# Editing a minibinder against an Actinomadura luciferase domain-containing protein

The starting design is an 83-residue minibinder that rests two helices against a mostly helical face of its target, a luciferase domain-containing protein from Actinomadura (possibly just one domain of it). All structures and binding effects here are computed, not measured.

Target sequence: MADTAGENGGRLLEQVGSWPDVAVVRADCGLGSALAADGRQVLHLHGGDEAEFRLTRPVLERLGAALAGSGRVRVRPGGEWVAVRLDTDSDMALALSLTSVALKATTGTRAPSPCGALADVPG

Starting design: QAKKLSRHVREMYRSLAANKAALKYMIEEYEEEKGKEEHKKDLRDIKRLARTIKNSKKSIKRFKKAVKEAEAYERRTGRPAPR

Computed backbone of the complex, before any changes:
């Protein structure tokens, strides 16, 4: 297991996993770990130091430009998930904020769209 | 080096702006919702975001001071600042 290659990812999951009403679980895409609330996975970490956050389409319409303008958040056209490489303390701080946004944005939603790891997989 | 530190400060400001946009979103959602249980969770998340912004502002202030010190050292000595 190469979990030491994702030291900042592990630190992120350890921190947000301690928040109330959430759990660290296996990512439903089959790759790595996730943070879940009420059965909704909002954060995926696929074994490296790149985290993906499910923000939903309505939130991306409101925030996507500001997030992309940071130069640290990758927003895919048509996607619901954004990605951040966890390189710096500023990246870690942004990841904490995006975790909160994702938890709020997904409240009451149903099945999530596929994350970036499954975007190109047929079926 | 003063140039590398100055670039880092600019990146920190851009990240701070993204964090502020996230906080604004959370506050707007809090004000629009009427559910009591959601208010508790929203307030905790809003407090965490506000703390993140406060800490980011402190870090920026510290790094801006470091930039000024590095610039002064480089003007005085002609050499890159050590730390």
């Amino acid at each position: 297991m190469a979990d030491t290659a994702g030291e900042n990812g592990g630190r992120l999951l350890e921190q947000v996993g301690s928040w109330p009403d959430v759990a660290v679980v296996r990512a439903d895409c089959g790759l790595g770990s996730a943070l879940a609330a009420d059965g909704r996975q909002v954060l995926h970490l696929h074994g490296g130091d790149e985290a993906e956050f499910r923000l939903t389409r309505p939130v991306l319409e409101r925030l996507g430009a500001a997030l992309a303008g940071s130069g640290r958040v990758r927003v895919r056209p048509g996607g619901e998930w954004v990605a951040v490489r966890l390189d710096t303390d500023s990246d870690m701080a942004l990841a904490l904020s995006l975790t909160s946004v994702a938890l709020k944005a997904t409240t009451g939603t149903r099945a999530p769209s596929p994350c970036g790891a499954l975007a190109d997989v047929p079926g | 080096q003063a140039k590398k530190l100055s670039r880092h400060v600019r990146e920190m400001y851009r990240s701070l702006a993204a964090n502020k946009a996230a906080l604004k979103y959370m506050i707007e959602e809090y004000e629009e919702e009427k559910g009591k249980e959601e208010h508790k969770k929203d307030l905790r998340d809003i407090k965490r975001l506000a703390r993140t912004i406060k800490n980011s502002k402190k870090s920026i202030k510290r790094f801006k001071k470091a930039v000024k010190e590095a610039e002064a050292y480089e003007r005085r000595t002609g050499r890159p600042a050590p730390r």

The binder's first helix lies across the target's nonpolar Leu63, Leu67, Leu94 and Val101, while its second meets Trp19, Ala93, Ser97 and Ser100. Acidic binder residues pair with the target's Arg62 and Lys104. Each mutant is compared with the parent sequence, the best design so far.

## 1. Ser15Ile

Ser15, in the binder's first helix, only grazes the target's Arg72 and Ser90. As far as binding goes, Ser15Ile is predicted to be beneficial. Isoleucine packs against both residues and reaches the target's Leu94, probably burying surface that serine left exposed. This mutant becomes the parent sequence.

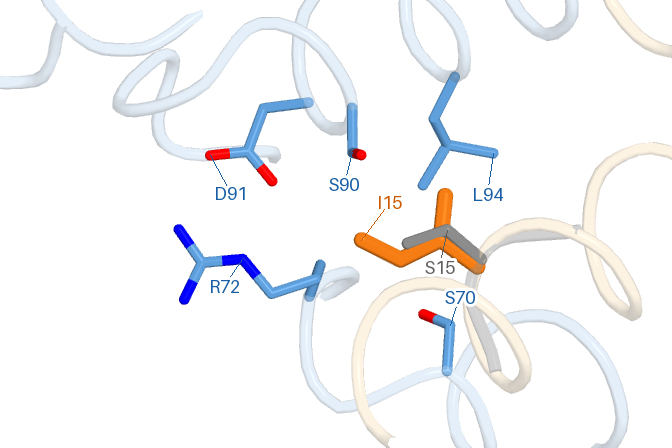
Ser15Ile near the target's Arg72, Ser90 and Leu94, with the old side chain gray, the new one orange and target residues blue. In every panel, a dashed line is a polar contact in that particular model; the text counts only contacts that most of the models share.

## 2. Glu37Lys and Ser56His

The binder's loop residue Glu37 has no lasting target contact, and Ser56, in the second helix, skims the target's Ala93. The model suggests that these edits leave affinity about where it was. Lysine finds no partner and histidine merely brushes the target's Ser90 and Ala93, so neither is kept.

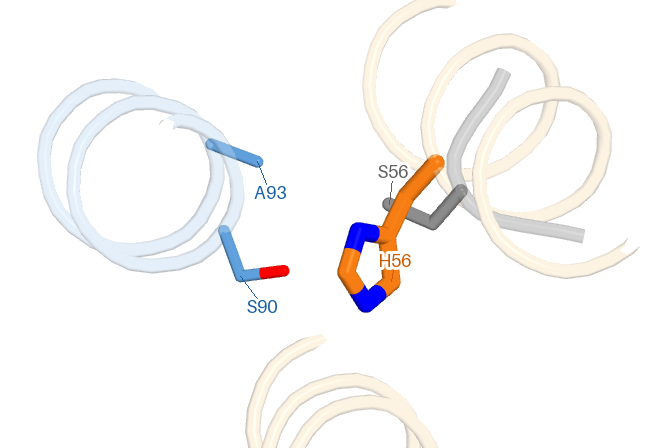
Ser56His with the target's Ser90 and Ala93.

## 3. Asn19Gln and Asp45Leu

The binder's Asn19 touches the target's Leu94 and hydrogen-bonds to Ser97, while Asp45, in the second helix, rests on the target's Ser100. The predicted binding outlook is likely negative. Gln19 loses the hydrogen bond, Leu45 lies against the target's Lys104, and salt bridges to that lysine rearrange. Either edit could be responsible.

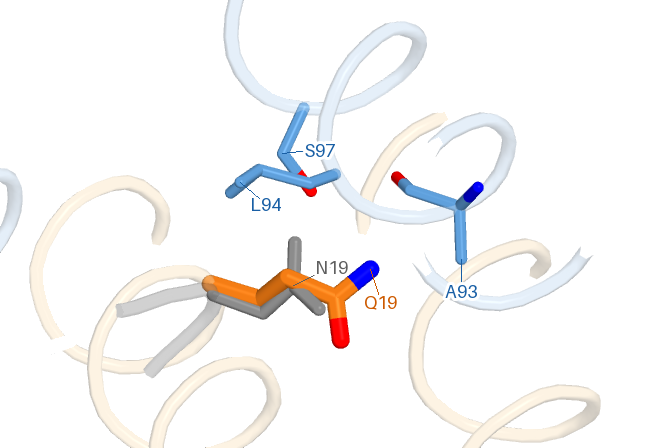
Asn19Gln with the target's Ala93, Leu94 and Ser97.

## 4. Asp45Tyr

Here the binder's Asp45 is edited alone, from its place against the target's Ser100. All told, the mutant is predicted to bind about as well as the parent sequence. Tyrosine meets the target's Lys104 and the binder shifts, trading some contacts for others. An acid seems dispensable here, but the edit is not kept.

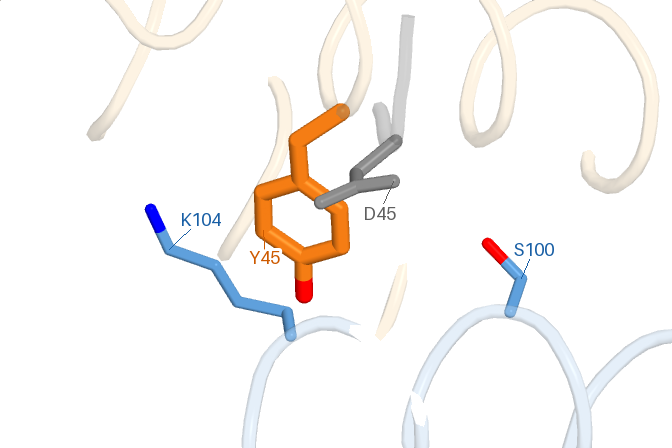
Asp45Tyr with the target's Ser100 and Lys104, the old binder overlaid on the new pose.

## 5. Arg44Gln and Leu49Ala

In the binder's second helix, Arg44 contacts the target's Pro20 and Leu49 sits on its Ser97. Together, the edits probably impair predicted binding. Gln44 only grazes the target's Asp21, and Ala49 makes no lasting contact. Both side chains are shorter, so lost packing is a plausible cause.

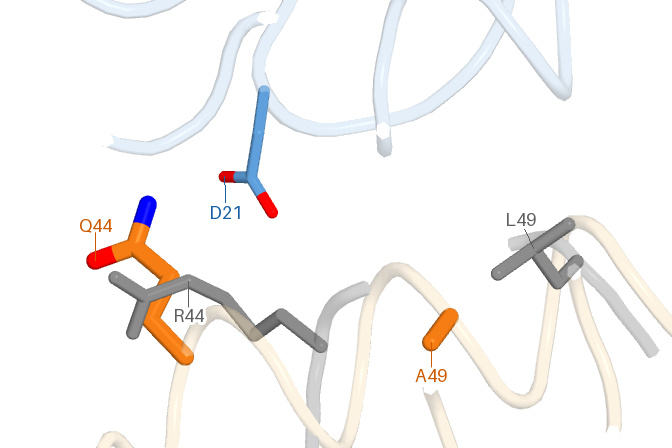
Arg44Gln and Leu49Ala with the target's Asp21, the old binder overlaid on the new pose.

## 6. Met26Trp

Met26, in the binder's first helix, packs against the target's Val101 and Lys104. After Met26Trp, modelled binding deteriorates. Tryptophan hydrogen-bonds to the backbone of the target's Ser100 and still touches Lys104, but leaves Val101. Flexible methionine may fit this spot better than a broad, rigid ring.

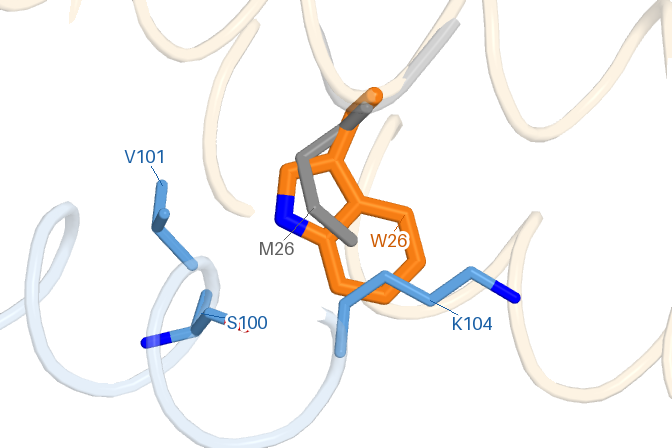
Met26Trp with the target's Ser100, Val101 and Lys104.

## 7. Tyr25Phe and Arg48Ala

The binder's Tyr25 spans the target's Val59, Arg62, Leu63, Val101 and Lys104, and its Arg48 lies on the target's Trp19. For binding, this pair is predicted to be detrimental. Phenylalanine keeps all of tyrosine's partners except Lys104, while alanine loses Trp19. Arginine stacks well on aromatic rings, so that loss may matter, though the missing tyrosine hydroxyl could too.

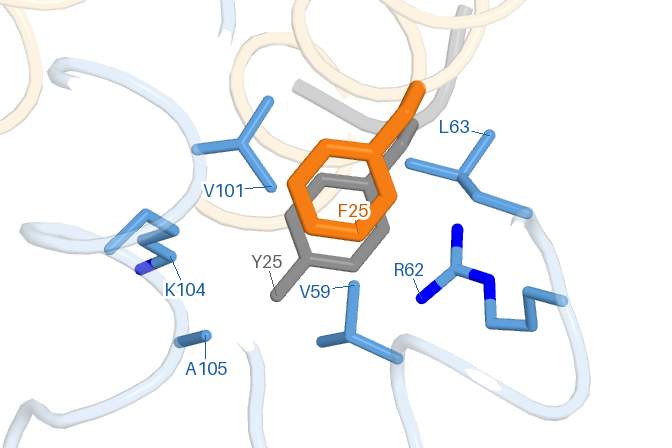
Tyr25Phe with the target's Val59, Arg62, Leu63, Val101 and Lys104.

## 8. Arg44Asn and Leu49Gly

These edits again replace the binder's Arg44 and Leu49, which touch the target's Pro20 and Ser97. The model suggests that they leave affinity far lower than before. Neither new residue holds a target contact, and the binder's Tyr25 and Met26 both lose the target's Lys104. Glycine may also destabilize the helix.

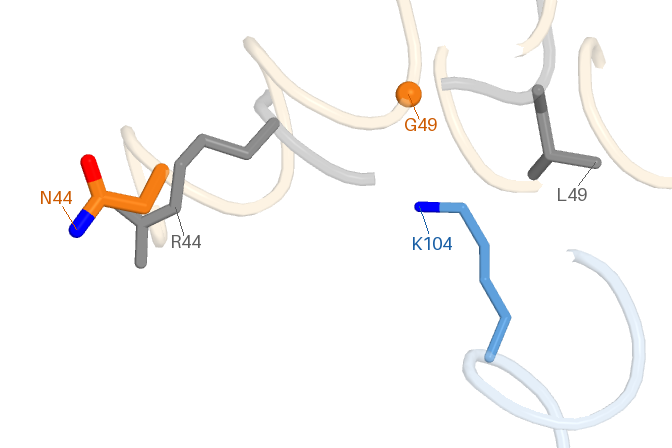
Arg44Asn and Leu49Gly with the target's Lys104, the old binder overlaid on the new pose.

## 9. Ala18Met

Ala18, in the binder's first helix, sits against the target's Leu67. The predicted outlook for Ala18Met is likely negative. Methionine adds contacts with the target's Ala66 and Leu94, but the binder shifts, pulling its Ile15, Tyr25 and Met26 off some of their partners. A small residue here probably lets the helix lie close.

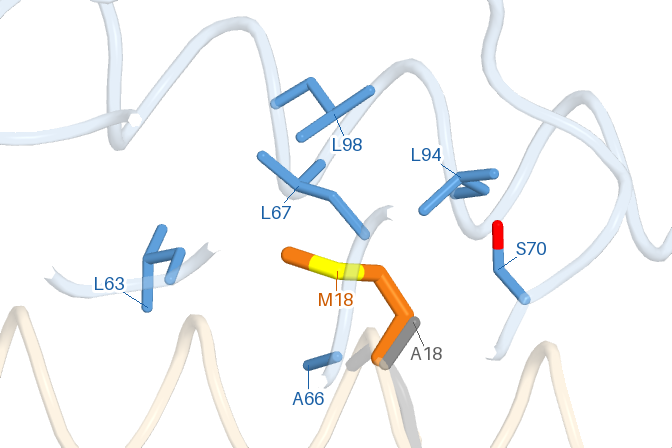
Ala18Met with the target's Ala66, Leu67 and Leu94.

## 10. Leu49Ser

The binder's Leu49, which rests on the target's Ser97, now changes alone. All told, the mutant is predicted to bind much more weakly. Serine scarcely reaches Ser97, and the binder's Met26 loses the target's Lys104. With alanine and glycine also appearing in poorer mutants, leucine's nonpolar bulk seems important, perhaps bracing the binder's helices as well.

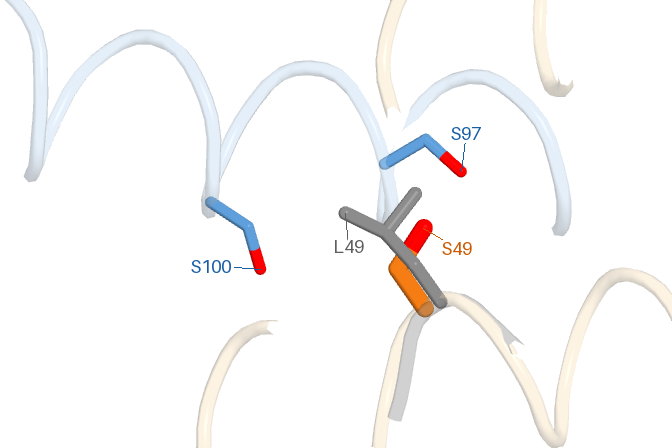
Leu49Ser with the target's Ser97 and Ser100.

## 11. Ala18Lys and Glu29Arg

The binder's Ala18 touches the target's Leu67, while its Glu29 forms a salt bridge with the target's Arg62 and contacts Lys104. These edits probably impair predicted binding severely. No reliable binding arrangement emerges, so there are no contacts to inspect. Lysine could crowd a tight nonpolar spot, and arginine could repel the target's positive charges.

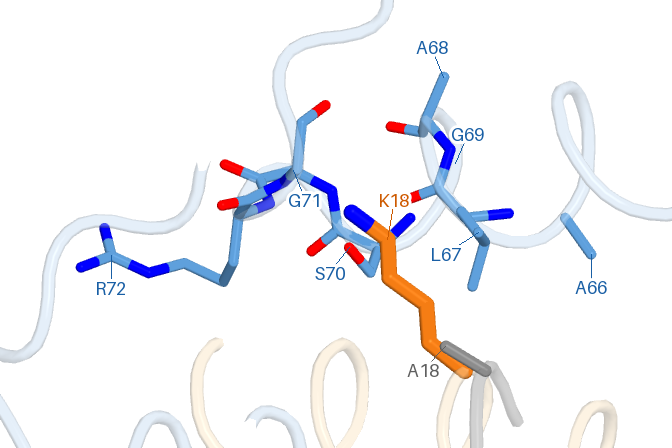
Ala18Lys with the target's Ala66, Leu67 and Ser70, the mutant overlaid on the earlier pose.

## 12. Arg14Asn

Arg14, in the binder's first helix, leans on the target's Ser70. Computed binding after Arg14Asn remains comparable. Asparagine keeps that contact, suggesting that arginine's length and charge add little here. The parent sequence stays.

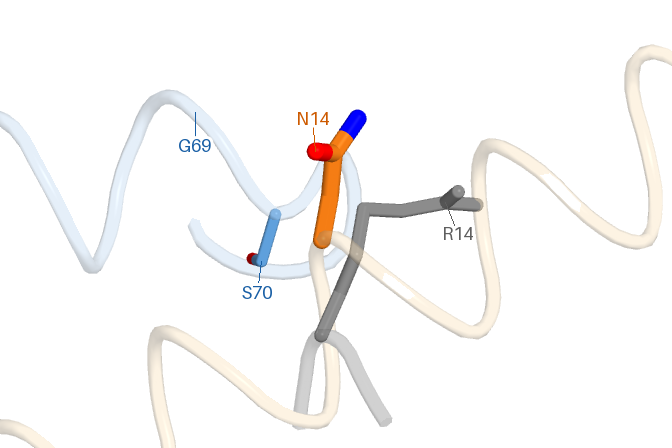
Arg14Asn with the target's Gly69 and Ser70.

## 13. Glu38Ile

In the parent sequence, the loop residue Glu38 only brushes the target's Lys104 and Thr107. As far as binding goes, Glu38Ile is predicted to be neutral. Isoleucine makes no lasting contact, but there was apparently little to lose. The edit is not kept.

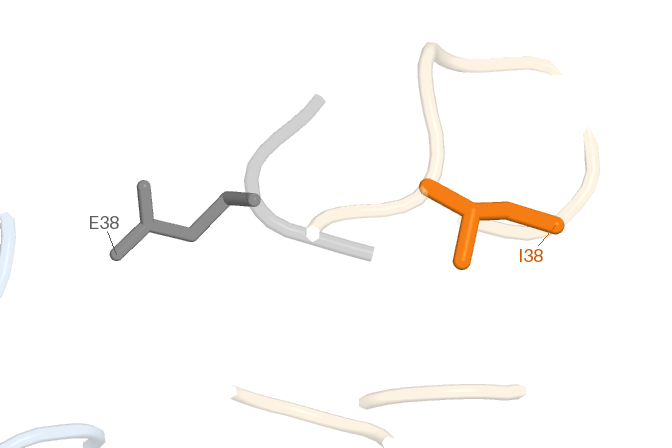
Glu38Ile, with the old binder overlaid on the new pose and no target residue near enough to draw.

## 14. Tyr25Glu and Glu33Phe

The binder's Tyr25 covers the patch around the target's Leu63 and Val101, and its Glu33 pairs with the target's Lys104. The model suggests that these edits leave affinity far lower. The mutant has no dependable placement on the target. Putting a charge on a largely nonpolar patch and removing a salt bridge are both plausible causes.

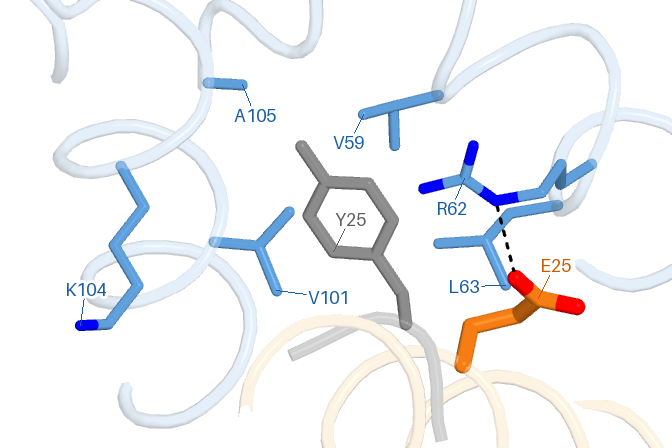
Tyr25Glu with the target's Val59, Arg62, Leu63, Val101 and Lys104.

## 15. Asn19Gln and Ala22Leu

The binder's Asn19 contacts the target's Leu94 and Ser97, and Ala22, a helical turn along, hardly reaches the target's Ser97 and Val101. The predicted binding outlook is likely positive. Leu22 packs against the target's Leu67, Ser97 and Leu98, while Gln19 keeps Leu94. The binder shifts, and its Ile15 leaves the target's Ser90 and Leu94.

Leucine may be filling a nonpolar gap, although neither edit is tested alone. Both enter the parent sequence.

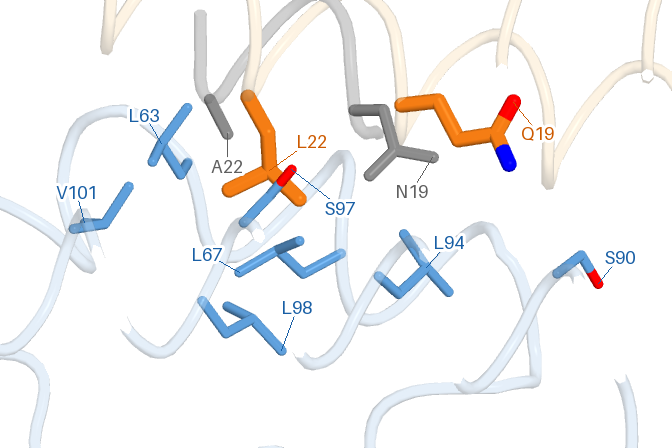
Ala22Leu and Asn19Gln with the target's Leu67, Leu94, Ser97 and Leu98.

## 16. Ser56His

In the new parent sequence, Ser56 lightly touches the target's Ser97. All told, the Ser56His mutant is predicted to bind much more weakly. Histidine presses on the target's Ser97 and Ser100, while the binder's Ala18 loses the target's Leu67. The same edit was tolerated alongside Glu37Lys in mutant 2, so the shifted pose may leave less room for a ring.

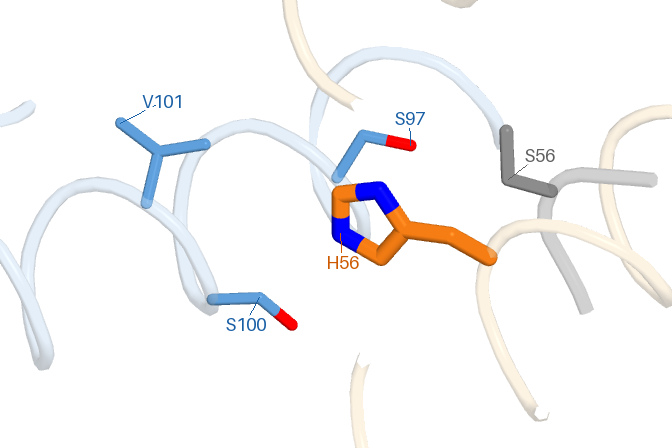
Ser56His with the target's Ser97, Ser100 and Val101.

## 17. Phe63Tyr

Phe63, in the binder's second helix, lies against the target's Ser90. Phe63Tyr probably makes little difference to predicted binding. Tyrosine keeps the contact, and its hydroxyl finds no evident partner. The edit is not kept.

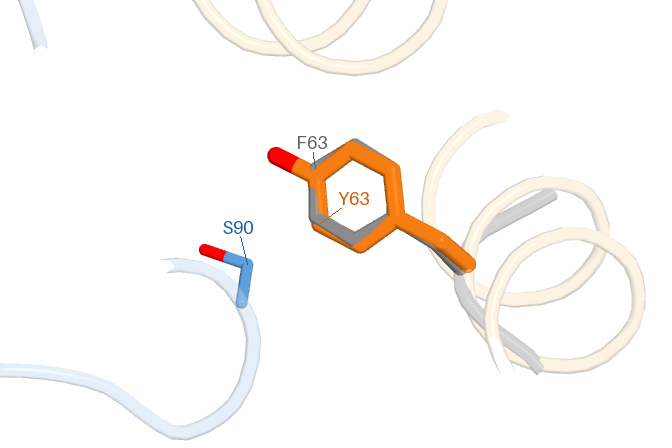
Phe63Tyr with the target's Ser90.

## What this target wants from a binder

The best design is mutant 15, carrying Ser15Ile, Asn19Gln and Ala22Leu. Its interface is modelled with confidence, and it is predicted to bind far better than the starting design.

Final design: QAKKLSRHVREMYRILAAQKALLKYMIEEYEEEKGKEEHKKDLRDIKRLARTIKNSKKSIKRFKKAVKEAEAYERRTGRPAPR

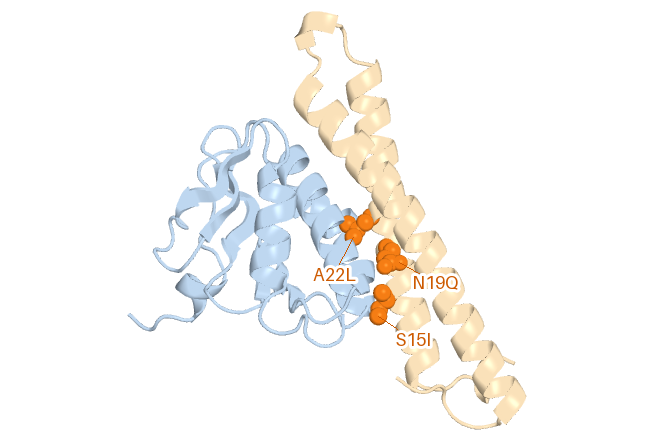
The final complex, with the target pale blue, the binder pale orange and side chains that differ from the start as orange spheres.

The predictions favor a close-fitting, largely nonpolar face on the binder's first helix. It has Ile15 against the target's Arg72, a small Ala18 on Leu67, and Leu22, accompanied by Gln19, over Leu67, Leu94 and Leu98. The binder's aromatic Tyr25 and flexible Met26 cover the area around the target's Val101.

On the second helix, they favor a bulky Leu49, a small residue at 56 in the final pose and, less certainly, long arginines at 44 and 48 facing the target's loop around Trp19. The binder's Glu28, Glu29 and Glu33 complement the target's Arg62 and Lys104, though none is tested alone. Binder positions 14, 37, 38, 45 and 63 tolerate at least one substitution.

The predictions argue against shrinking Leu49, enlarging Ala18 or Met26, and, more tentatively, putting charge on the nonpolar face or positive charge opposite the target's basic residues. Added bulk appears to help only where there is room for it.